# Nanobody variants against a bacterial glycerophosphoryl diester phosphodiesterase

Target sequence: MQIIAHRGASGDYPENTLLAIEQAVLQGADAVEIDVFAVDGELIVIHDHHLARTTNGSGSIYQHSLAQLQQLDAGRGQRIPTLWQVLQLLAPTTLWLNIELKGDNTVAPLLSLLKRAERELQFDVNRLLISSFNHHLLAALKQQQPALKLGALTASLAIDYAAFARQLNAYSVNCDVSFINQAFVADAKARGLKVYVYTVDQADDIARMAEYGVDGIFSNYPARSRQQLAAQP

Starting nanobody (VHH): EVQLVESGGGVVQPGGSLRLSCAASGFTLSSYFMYWYRQAAGIERELIATIGILGYTQYVDSVKGRFTISRDNSENTMYLQMNSLRAEDTGLYYCARGPYRSRSALYWGQGTLVTVSS

A model of the two together, with the target as the first chain:
């Protein structure tokens, strides 16, 4: 079962910052998950489209220029990263990267940036998982770059379980820990899908995910979750 | 072309100090995650300290507070300052560079021997 650092090592460090991402590498995570929006043709790394929860700024990200956003403190003196900066940091590591698309205009700048990353950083596309709750973005990506691994996110337990992810020809289905059960995991596996579960930080939930045989968990505390997993009988 | 050369090992009494050096060539040290490992006789190599690209550090509990990893980018050299040495710190000390392109084992130095004995 893989440990994916949710917005980096975000339990102890500012979420979606280069600090939290480097800490995830130092803590032995298998992967990092980040959230991206497009502003001024650049992909920026932040979860909310409003600034107040995680930065010293206010209002919408879309009401600021990229230069204005880059001046903000995203916690402990960290800046809002670009996706390019995250790719540069992770290129000389073994980790894979889950990029969650949050904005409607992210597909084209993502494809352009990934081509640059392959050329300039030798960042293999097989090290990427592109996820979204907006499955229309995933469908557009699959049409334009069929080799990309896609993660179909859901916040509901569909009557036909993981059928939607199979219809998208996704690599994985990414589910909420609050509703996942053995029947869902069995259905996803029968369809040839990987199962990733968010957000799993509690020892009893880690044990339950290991018992279900899920392929990975998103955790805010990658080192602690690794220790909890290693303590399982 | 890529080389890591450790130095500064030796014999020291309990409570003493040593500074290990890892001189890197063929790559820019600050562009990689860099590691110190140690190996006691008959045991697998143990990760003890890490320095990231941004300069943040991590230590295993057994050396935390006693050992300090650092680097000098102008010299392309990494250091391990070891204070309050104990007999259990005896072993062969390796520097290592993190893997590149998600593949392969760490890139290793030859090691430098540290012996803590009275």
């Amino acid at each position: 079962m893989q440990i994916i650092a949710h917005r980096g090592a975000s339990g102890d460090y500012p979420e979606n910052t280069l600090l939290a991402i480097e800490q995830a590498v130092l803590q032995g995570a298998d992967a990092v998950e980040i959230d991206v929006f497009a502003v001024d043709g650049e992909l920026i790394v932040i979860h909310d489209h409003h600034l107040a929860r995680t930065t010293n700024g206010s209002g919408s990200i879309y009401q600021h220029s990229l230069a204005q956003l880059q001046q903000l403190d995203a916690g402990r003196g960290q800046r809002i990263p670009t996706l390019w900066q995250v790719l540069q940091l992770l290129a000389p590591t073994t980790l894979w990267l889950n990029i969650e698309l949050k904005g409607d205009n992210t597909v084209a700048p993502l494809l352009s940036l990934l081509k640059r990353a392959e050329r300039e950083l030798q960042f293999d596309v097989n090290r990427l998982l592109i996820s979204s709750f907006n499955h229309h973005l995933l469908a557009a990506l699959k049409q334009q770059q069929p080799a990309l691994k896609l993660g179909a996110l859901t916040a509901s337990l569909a009557i036909d379980y993981a059928a939607f992810a199979r219809q998208l020809n996704a690599y994985s289905v990414n589910c909420d820990v609050s509703f996942i059960n053995q029947a869902f995991v069995a259905d996803a596996k029968a369809r040839g899908l990987k199962v990733y579960v968010y957000t799993v930080d509690q020892a009893d939930d880690i044990a339950r995910m290991a018992e279900y045989g899920v392929d990975g968990i998103f955790s805010n505390y990658p080192a602690r979750s690794r220790q909890q997993l290693a303590a399982q009988p | 072309e890529v080389q890591l050369v450790e130095s500064g090992g030796g014999v020291v009494q309990p409570g003493g100090s040593l500074r290990l050096s890892c001189a890197a060539s063929g790559f820019t040290l600050s562009s990689y995650f860099m590691y110190w490992y140690r190996q006691a006789a008959g045991i697998e190599r143990e990760l003890i300290a890490t320095i990231g690209i941004l300069g943040y550090t991590q230590y295993v509990d057994s050396v935390k507070g006693r050992f300090t990893i650092s680097r000098d980018n102008s010299e392309n050299t990494m250091y391990l300052q070891m204070n309050s040495l104990r007999a259990e710190d005896t072993g062969l000390y390796y520097c290592a560079r993190g893997p590149y392109r998600s593949r392969s084992a760490l890139y290793w130095g030859q090691g430098t021997l540290v012996t803590v004995s009275s």

The site on the phosphodiesterase combined a helical face, bearing Leu18, Leu19, Glu22, Val25 and Leu26, with nearby Leu89 and the loop from Pro92 to Thr94. The nanobody's CDR2 lay against the helical face, CDR3 met the loop, and CDR1 touched both. Numbering runs sequentially along each chain and follows no antibody scheme.

All structures and outcomes here were computed, and none comes from a binding measurement. Each design was made from, and compared with, the best one so far, called the reference.

## CDR1 and CDR3 around the target loop

F33V, in CDR1, scored far below the starting design. Phe33 had rested against target Glu22, Val25, Leu26, Leu89 and Thr93, and with valine the model could not place the nanobody reliably. The short, branched side chain probably could not span the surface that the ring had covered.

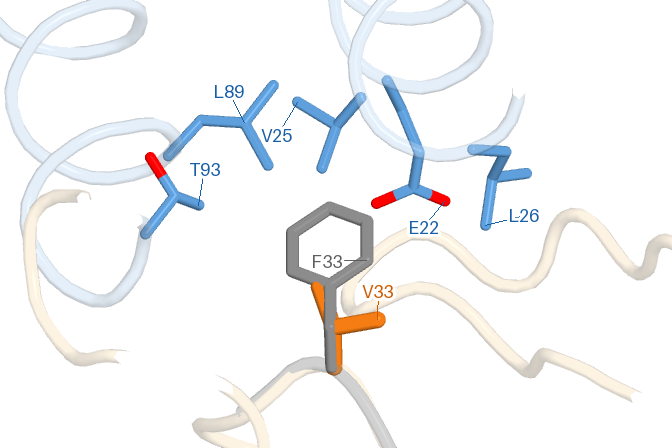
F33V laid onto the earlier pose, with the old side chain gray, the new one orange, and target Glu22, Val25, Leu26, Leu89 and Thr93 blue. Each close-up shows one of several predicted models, with close polar atoms joined by dashes; the text goes by what most predictions agree on, which may be fewer bonds.

Y100T, in CDR3, was predicted to improve binding and became the reference. Threonine touched target Pro92, as tyrosine had. The neighboring Arg101 gained hydrogen bonds to the backbone of target Thr93 and Thr94, although it also came near the like-charged target Arg127. The smaller residue may have let CDR3 settle closer to the loop.

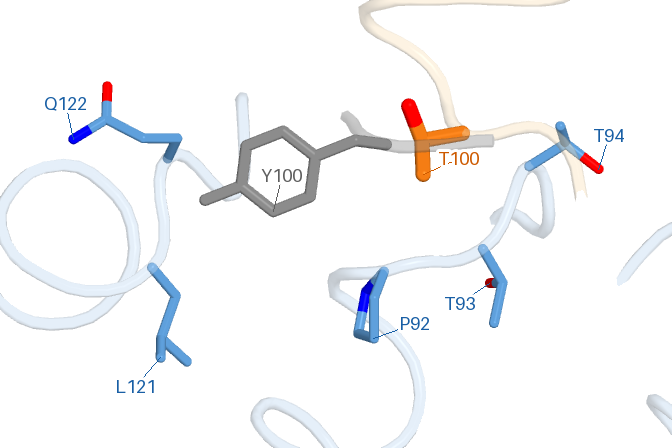
Y100T beside target Pro92, Thr93, Thr94 and Gln122.

R101I was less likely to bind, by the model. Isoleucine kept the main-chain hydrogen bond with target Thr93 and the packing against Thr94 and Arg127, but lost the bond to the Thr94 backbone. That polar contact apparently mattered more than relief from charge repulsion.

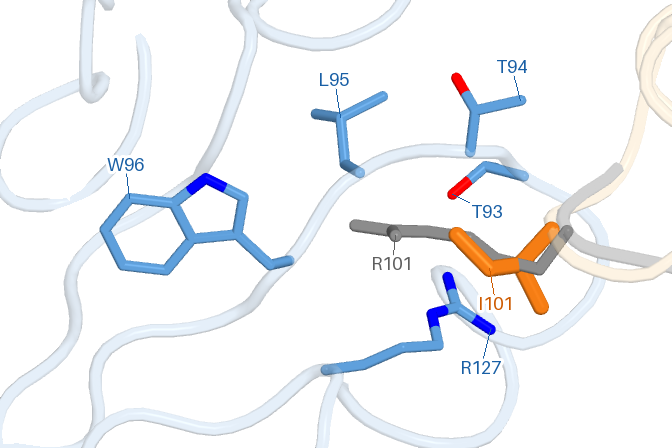
R101I with target Thr93, Thr94 and Arg127.

## CDR2 on the helical face

L54H was predicted to impair binding severely. Leu54 had nestled against target Leu18, Glu22 and Leu89 while its backbone hydrogen-bonded to Glu22. Histidine gave no dependable docked structure, perhaps because a polar ring suited the two target leucines poorly.

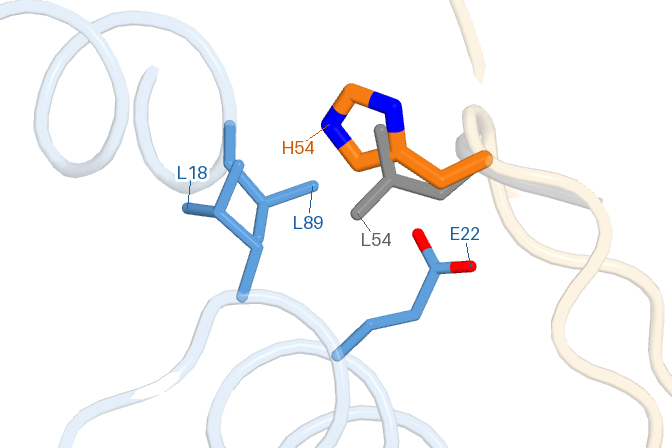
L54H superimposed on the earlier pose, near target Leu18, Glu22 and Leu89.

L54W also scored far below the reference, and its binding orientation was uncertain. Tryptophan offered ample nonpolar surface, so hydrophobicity alone seemed insufficient without the size and shape of leucine.

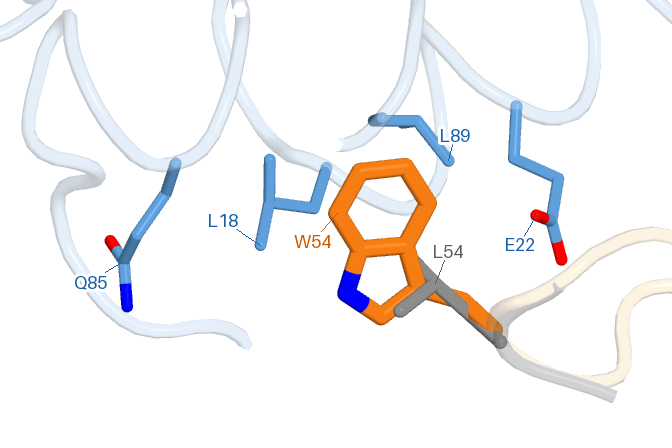
L54W laid onto the earlier pose, near target Leu18, Glu22, Gln85 and Leu89.

With L54N, the model judged the nanobody much less likely to bind and again found no convincing placement. Asparagine is close to leucine in size, which suggested that the position needed nonpolar character as well as fit.

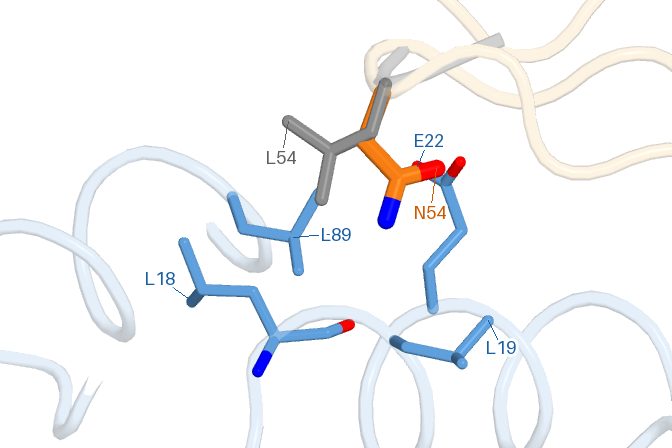
L54N overlaid on the earlier pose, with target Leu18, Leu19, Glu22 and Leu89.

T50F brought a large predicted impairment of binding. Thr50 had touched target Leu26, and the phenylalanine variant could not be docked with confidence. There was probably too little room for a ring at that contact.

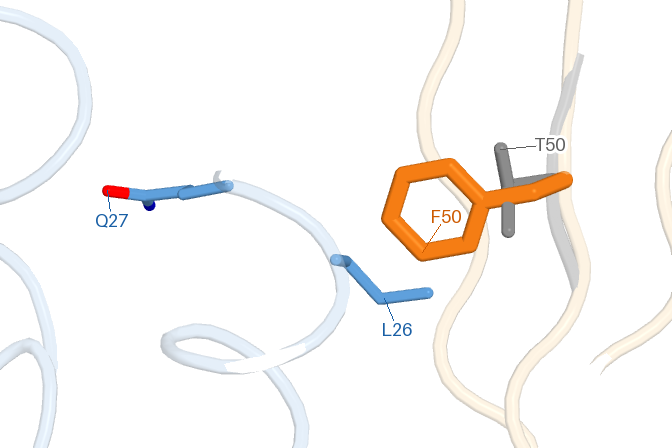
T50F placed on the earlier pose, facing target Leu26 and Gln27.

Y56L scored below the reference. Leucine retained the packing on target Leu19 and Glu22 and the backbone bond to Glu22, and also reached Gln23 and Leu26. However, the tyrosine's hydrogen bond to target Gln78 disappeared, as did the bond from nanobody Gly55 to Glu22. The added packing apparently did not repay those losses.

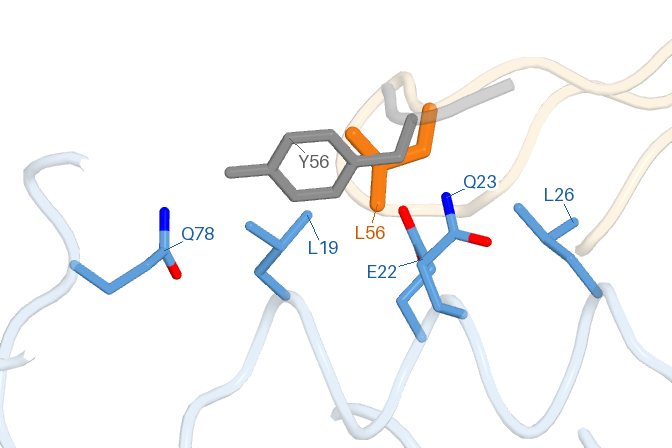
Y56L among target Leu19, Glu22, Gln23, Leu26 and Gln78.

I53T left predicted binding about unchanged and was not kept. Threonine exchanged isoleucine's packing on target Leu89 and Pro92 for an added hydrogen bond to Glu22, while nanobody Arg101 lost its main-chain bond with target Thr93. The gain and losses may have cancelled.

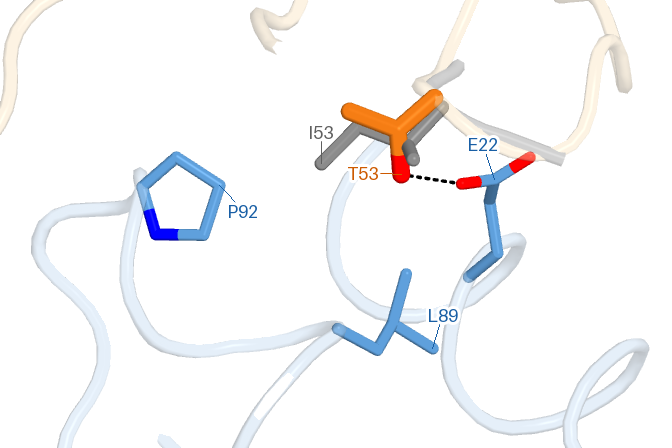
I53T with target Glu22, Leu89 and Pro92.

## The margins of the site

S31M, in CDR1, scored far below the reference. Serine and methionine both only grazed target Pro92, so the contacts did not explain the drop.

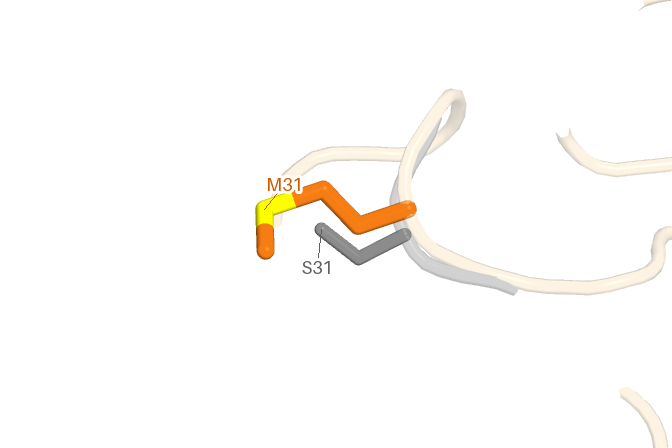
S31M, with no target residue near enough to be drawn.

Q58Y, in CDR2, was more likely to bind, by the model, and joined Y100T in the reference. Glutamine had touched target Leu26, whereas tyrosine covered both Leu26 and Gln27, and the backbone of nanobody Thr57 gained a hydrogen bond to target Gln23. Meanwhile, nanobody Tyr32 and Thr100 lost contact with target Pro92, and Ile53 with target Leu89. A broader hold on the helix seemed to outweigh these losses.

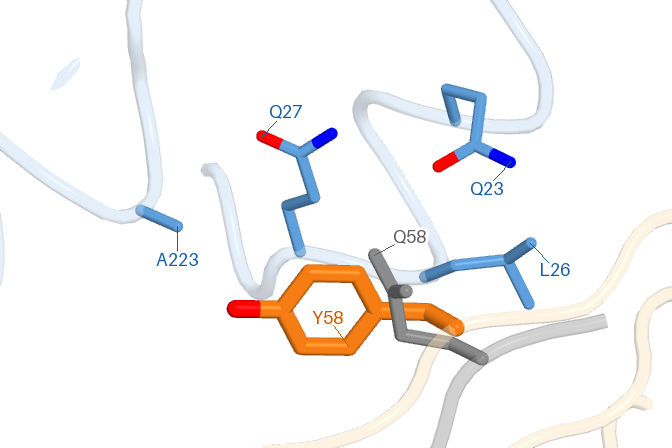
Q58Y beside target Gln23, Leu26, Gln27 and Ala223.

## The central patch and the CDR3 edge

F33R was predicted to impair binding greatly. In the reference, Phe33 lay against target Glu22, Val25, Leu26 and Thr93, but arginine yielded no trustworthy complex. Although it could in principle pair with Glu22, a flexible, charged side chain probably suited this largely nonpolar patch badly.

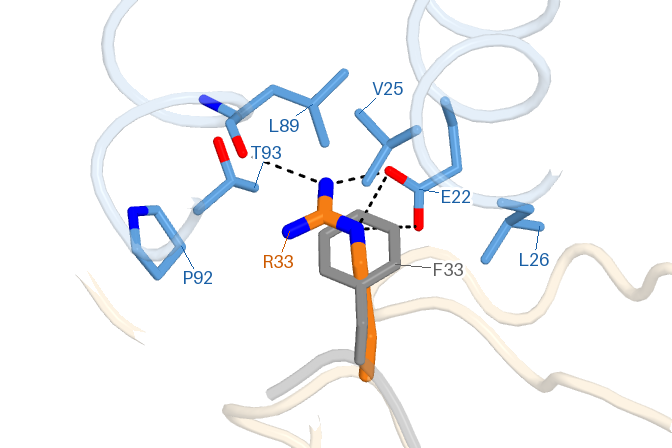
F33R laid onto the earlier pose, with target Glu22, Val25, Leu26, Leu89 and Thr93.

R101K scored about level with the reference, and arginine stayed. By this stage Arg101 was touching target Gln122 and hydrogen-bonding to its backbone, still near Arg127. Lysine kept the bond but shed both the packing and the close approach of like charges, plausibly an even trade.

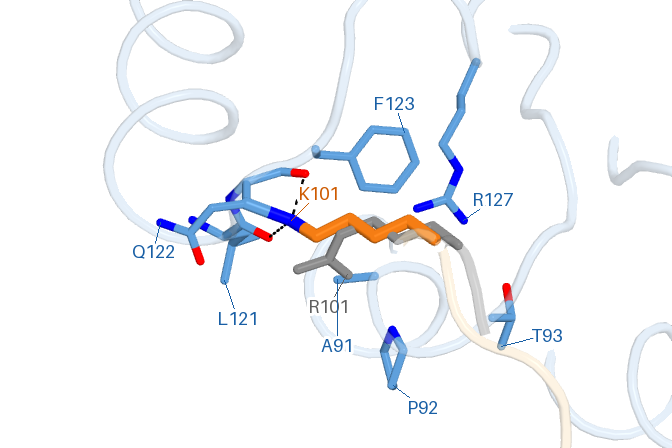
R101K near target Pro92, Thr93, Gln122 and Arg127.

F33Y scored above the reference and was carried forward. The ring preserved the packing on target Glu22, Val25, Leu26 and Thr93, and tyrosine added hydrogen bonds to Glu22 and the backbone of Leu89. In CDR3, Thr100 regained contact with target Pro92, and Arg101 with target Thr94. Taken with the valine and arginine results, this suggested that polarity helped here when an aromatic ring carried it.

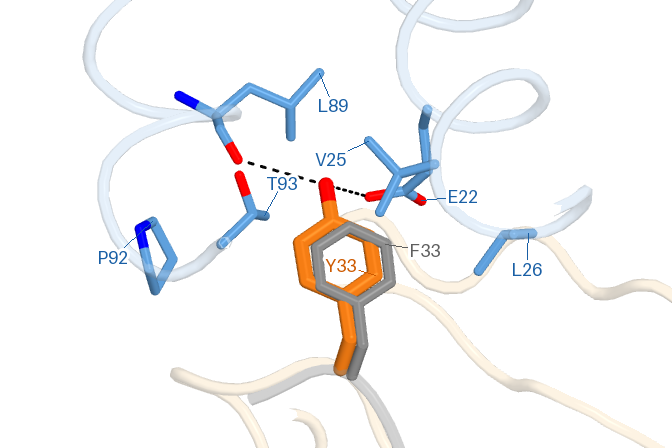
F33Y among target Glu22, Val25, Leu26, Leu89 and Thr93.

## The CDR2 turn around target Glu22

G55A made no appreciable difference to predicted binding and was not retained. Glycine's backbone hydrogen bond to target Glu22 gave way to a glancing contact. The other bonds to that glutamate may have made this one dispensable.

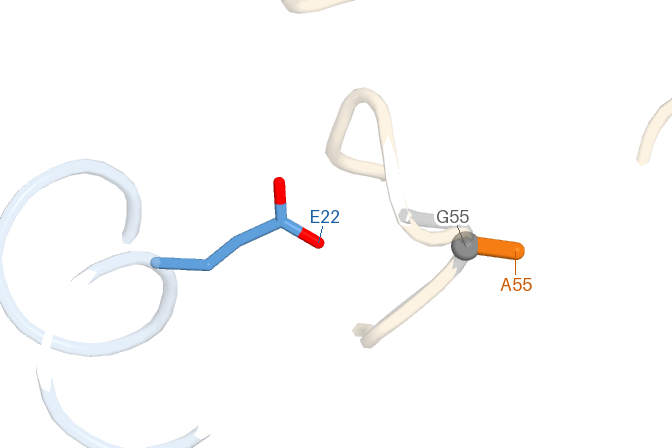
G55A next to target Glu22.

G52L was far less likely to bind, by the model. Gly52 had only brushed target Glu22 and Leu26, yet leucine left the nanobody without a well-defined placement. Glycine probably provided the clearance or backbone geometry that let CDR2 approach the helix.

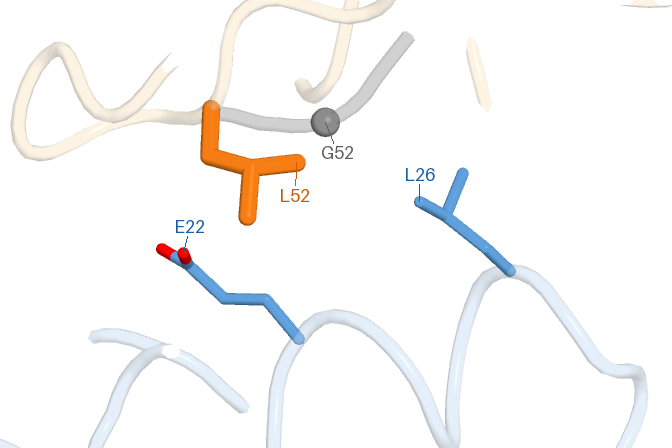
G52L superimposed on the earlier pose, with target Glu22 and Leu26.

L54Y scored far below the reference. Tyrosine maintained the packing on target Leu18, Glu22 and Leu89 and the backbone bond to Glu22, and nanobody Tyr33 even gained contact with target Pro92. These contacts did not account for the result, although it agreed with the preference for leucine seen in the other replacements here.

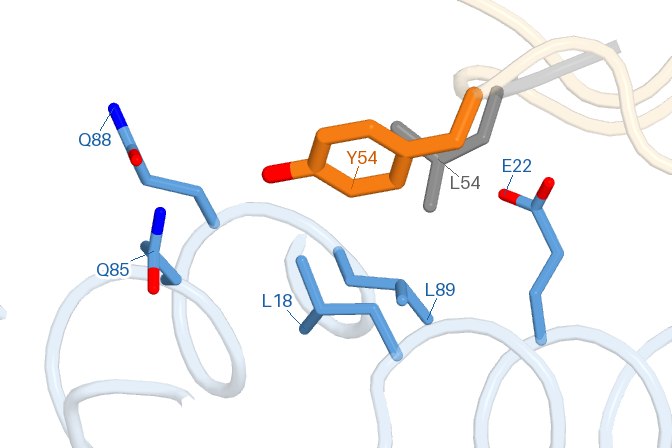
L54Y with target Leu18, Glu22, Gln85, Gln88 and Leu89.

## The whole interface

The best design combined F33Y, Q58Y and Y100T. It scored far above the start, and its interface was modelled with confidence.

Final sequence: EVQLVESGGGVVQPGGSLRLSCAASGFTLSSYYMYWYRQAAGIERELIATIGILGYTYYVDSVKGRFTISRDNSENTMYLQMNSLRAEDTGLYYCARGPTRSRSALYWGQGTLVTVSS

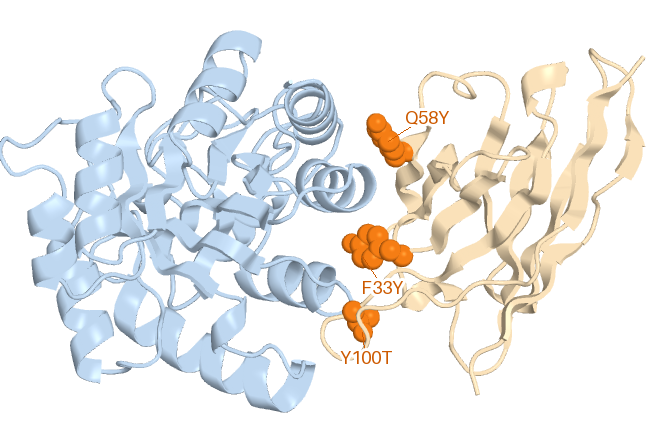
The final complex, with the target pale blue, the nanobody pale orange, and the side chains of F33Y, Q58Y and Y100T as orange spheres.

The predictions favored a binder that surrounded target Glu22 with hydrogen bonds, largely from the CDR2 backbone, while covering the nearby leucines. On the nanobody, this meant tyrosine at 33 for packing and hydrogen bonding, leucine at 54 against target Leu18 and Leu89, tyrosine at 56 reaching target Gln78, and tyrosine at 58 over target Leu26 and Gln27. In CDR3, threonine was preferred to tyrosine at 100, and a long hydrogen-bond donor, arginine or lysine, suited 101.

The model tolerated threonine at nanobody position 53 and alanine at 55. It disfavored bulky replacements for the small residues at 31, 50 and 52, loss of the ring at 33, polar or aromatic residues at 54, and the purely aliphatic side chains tried at 56 and 101.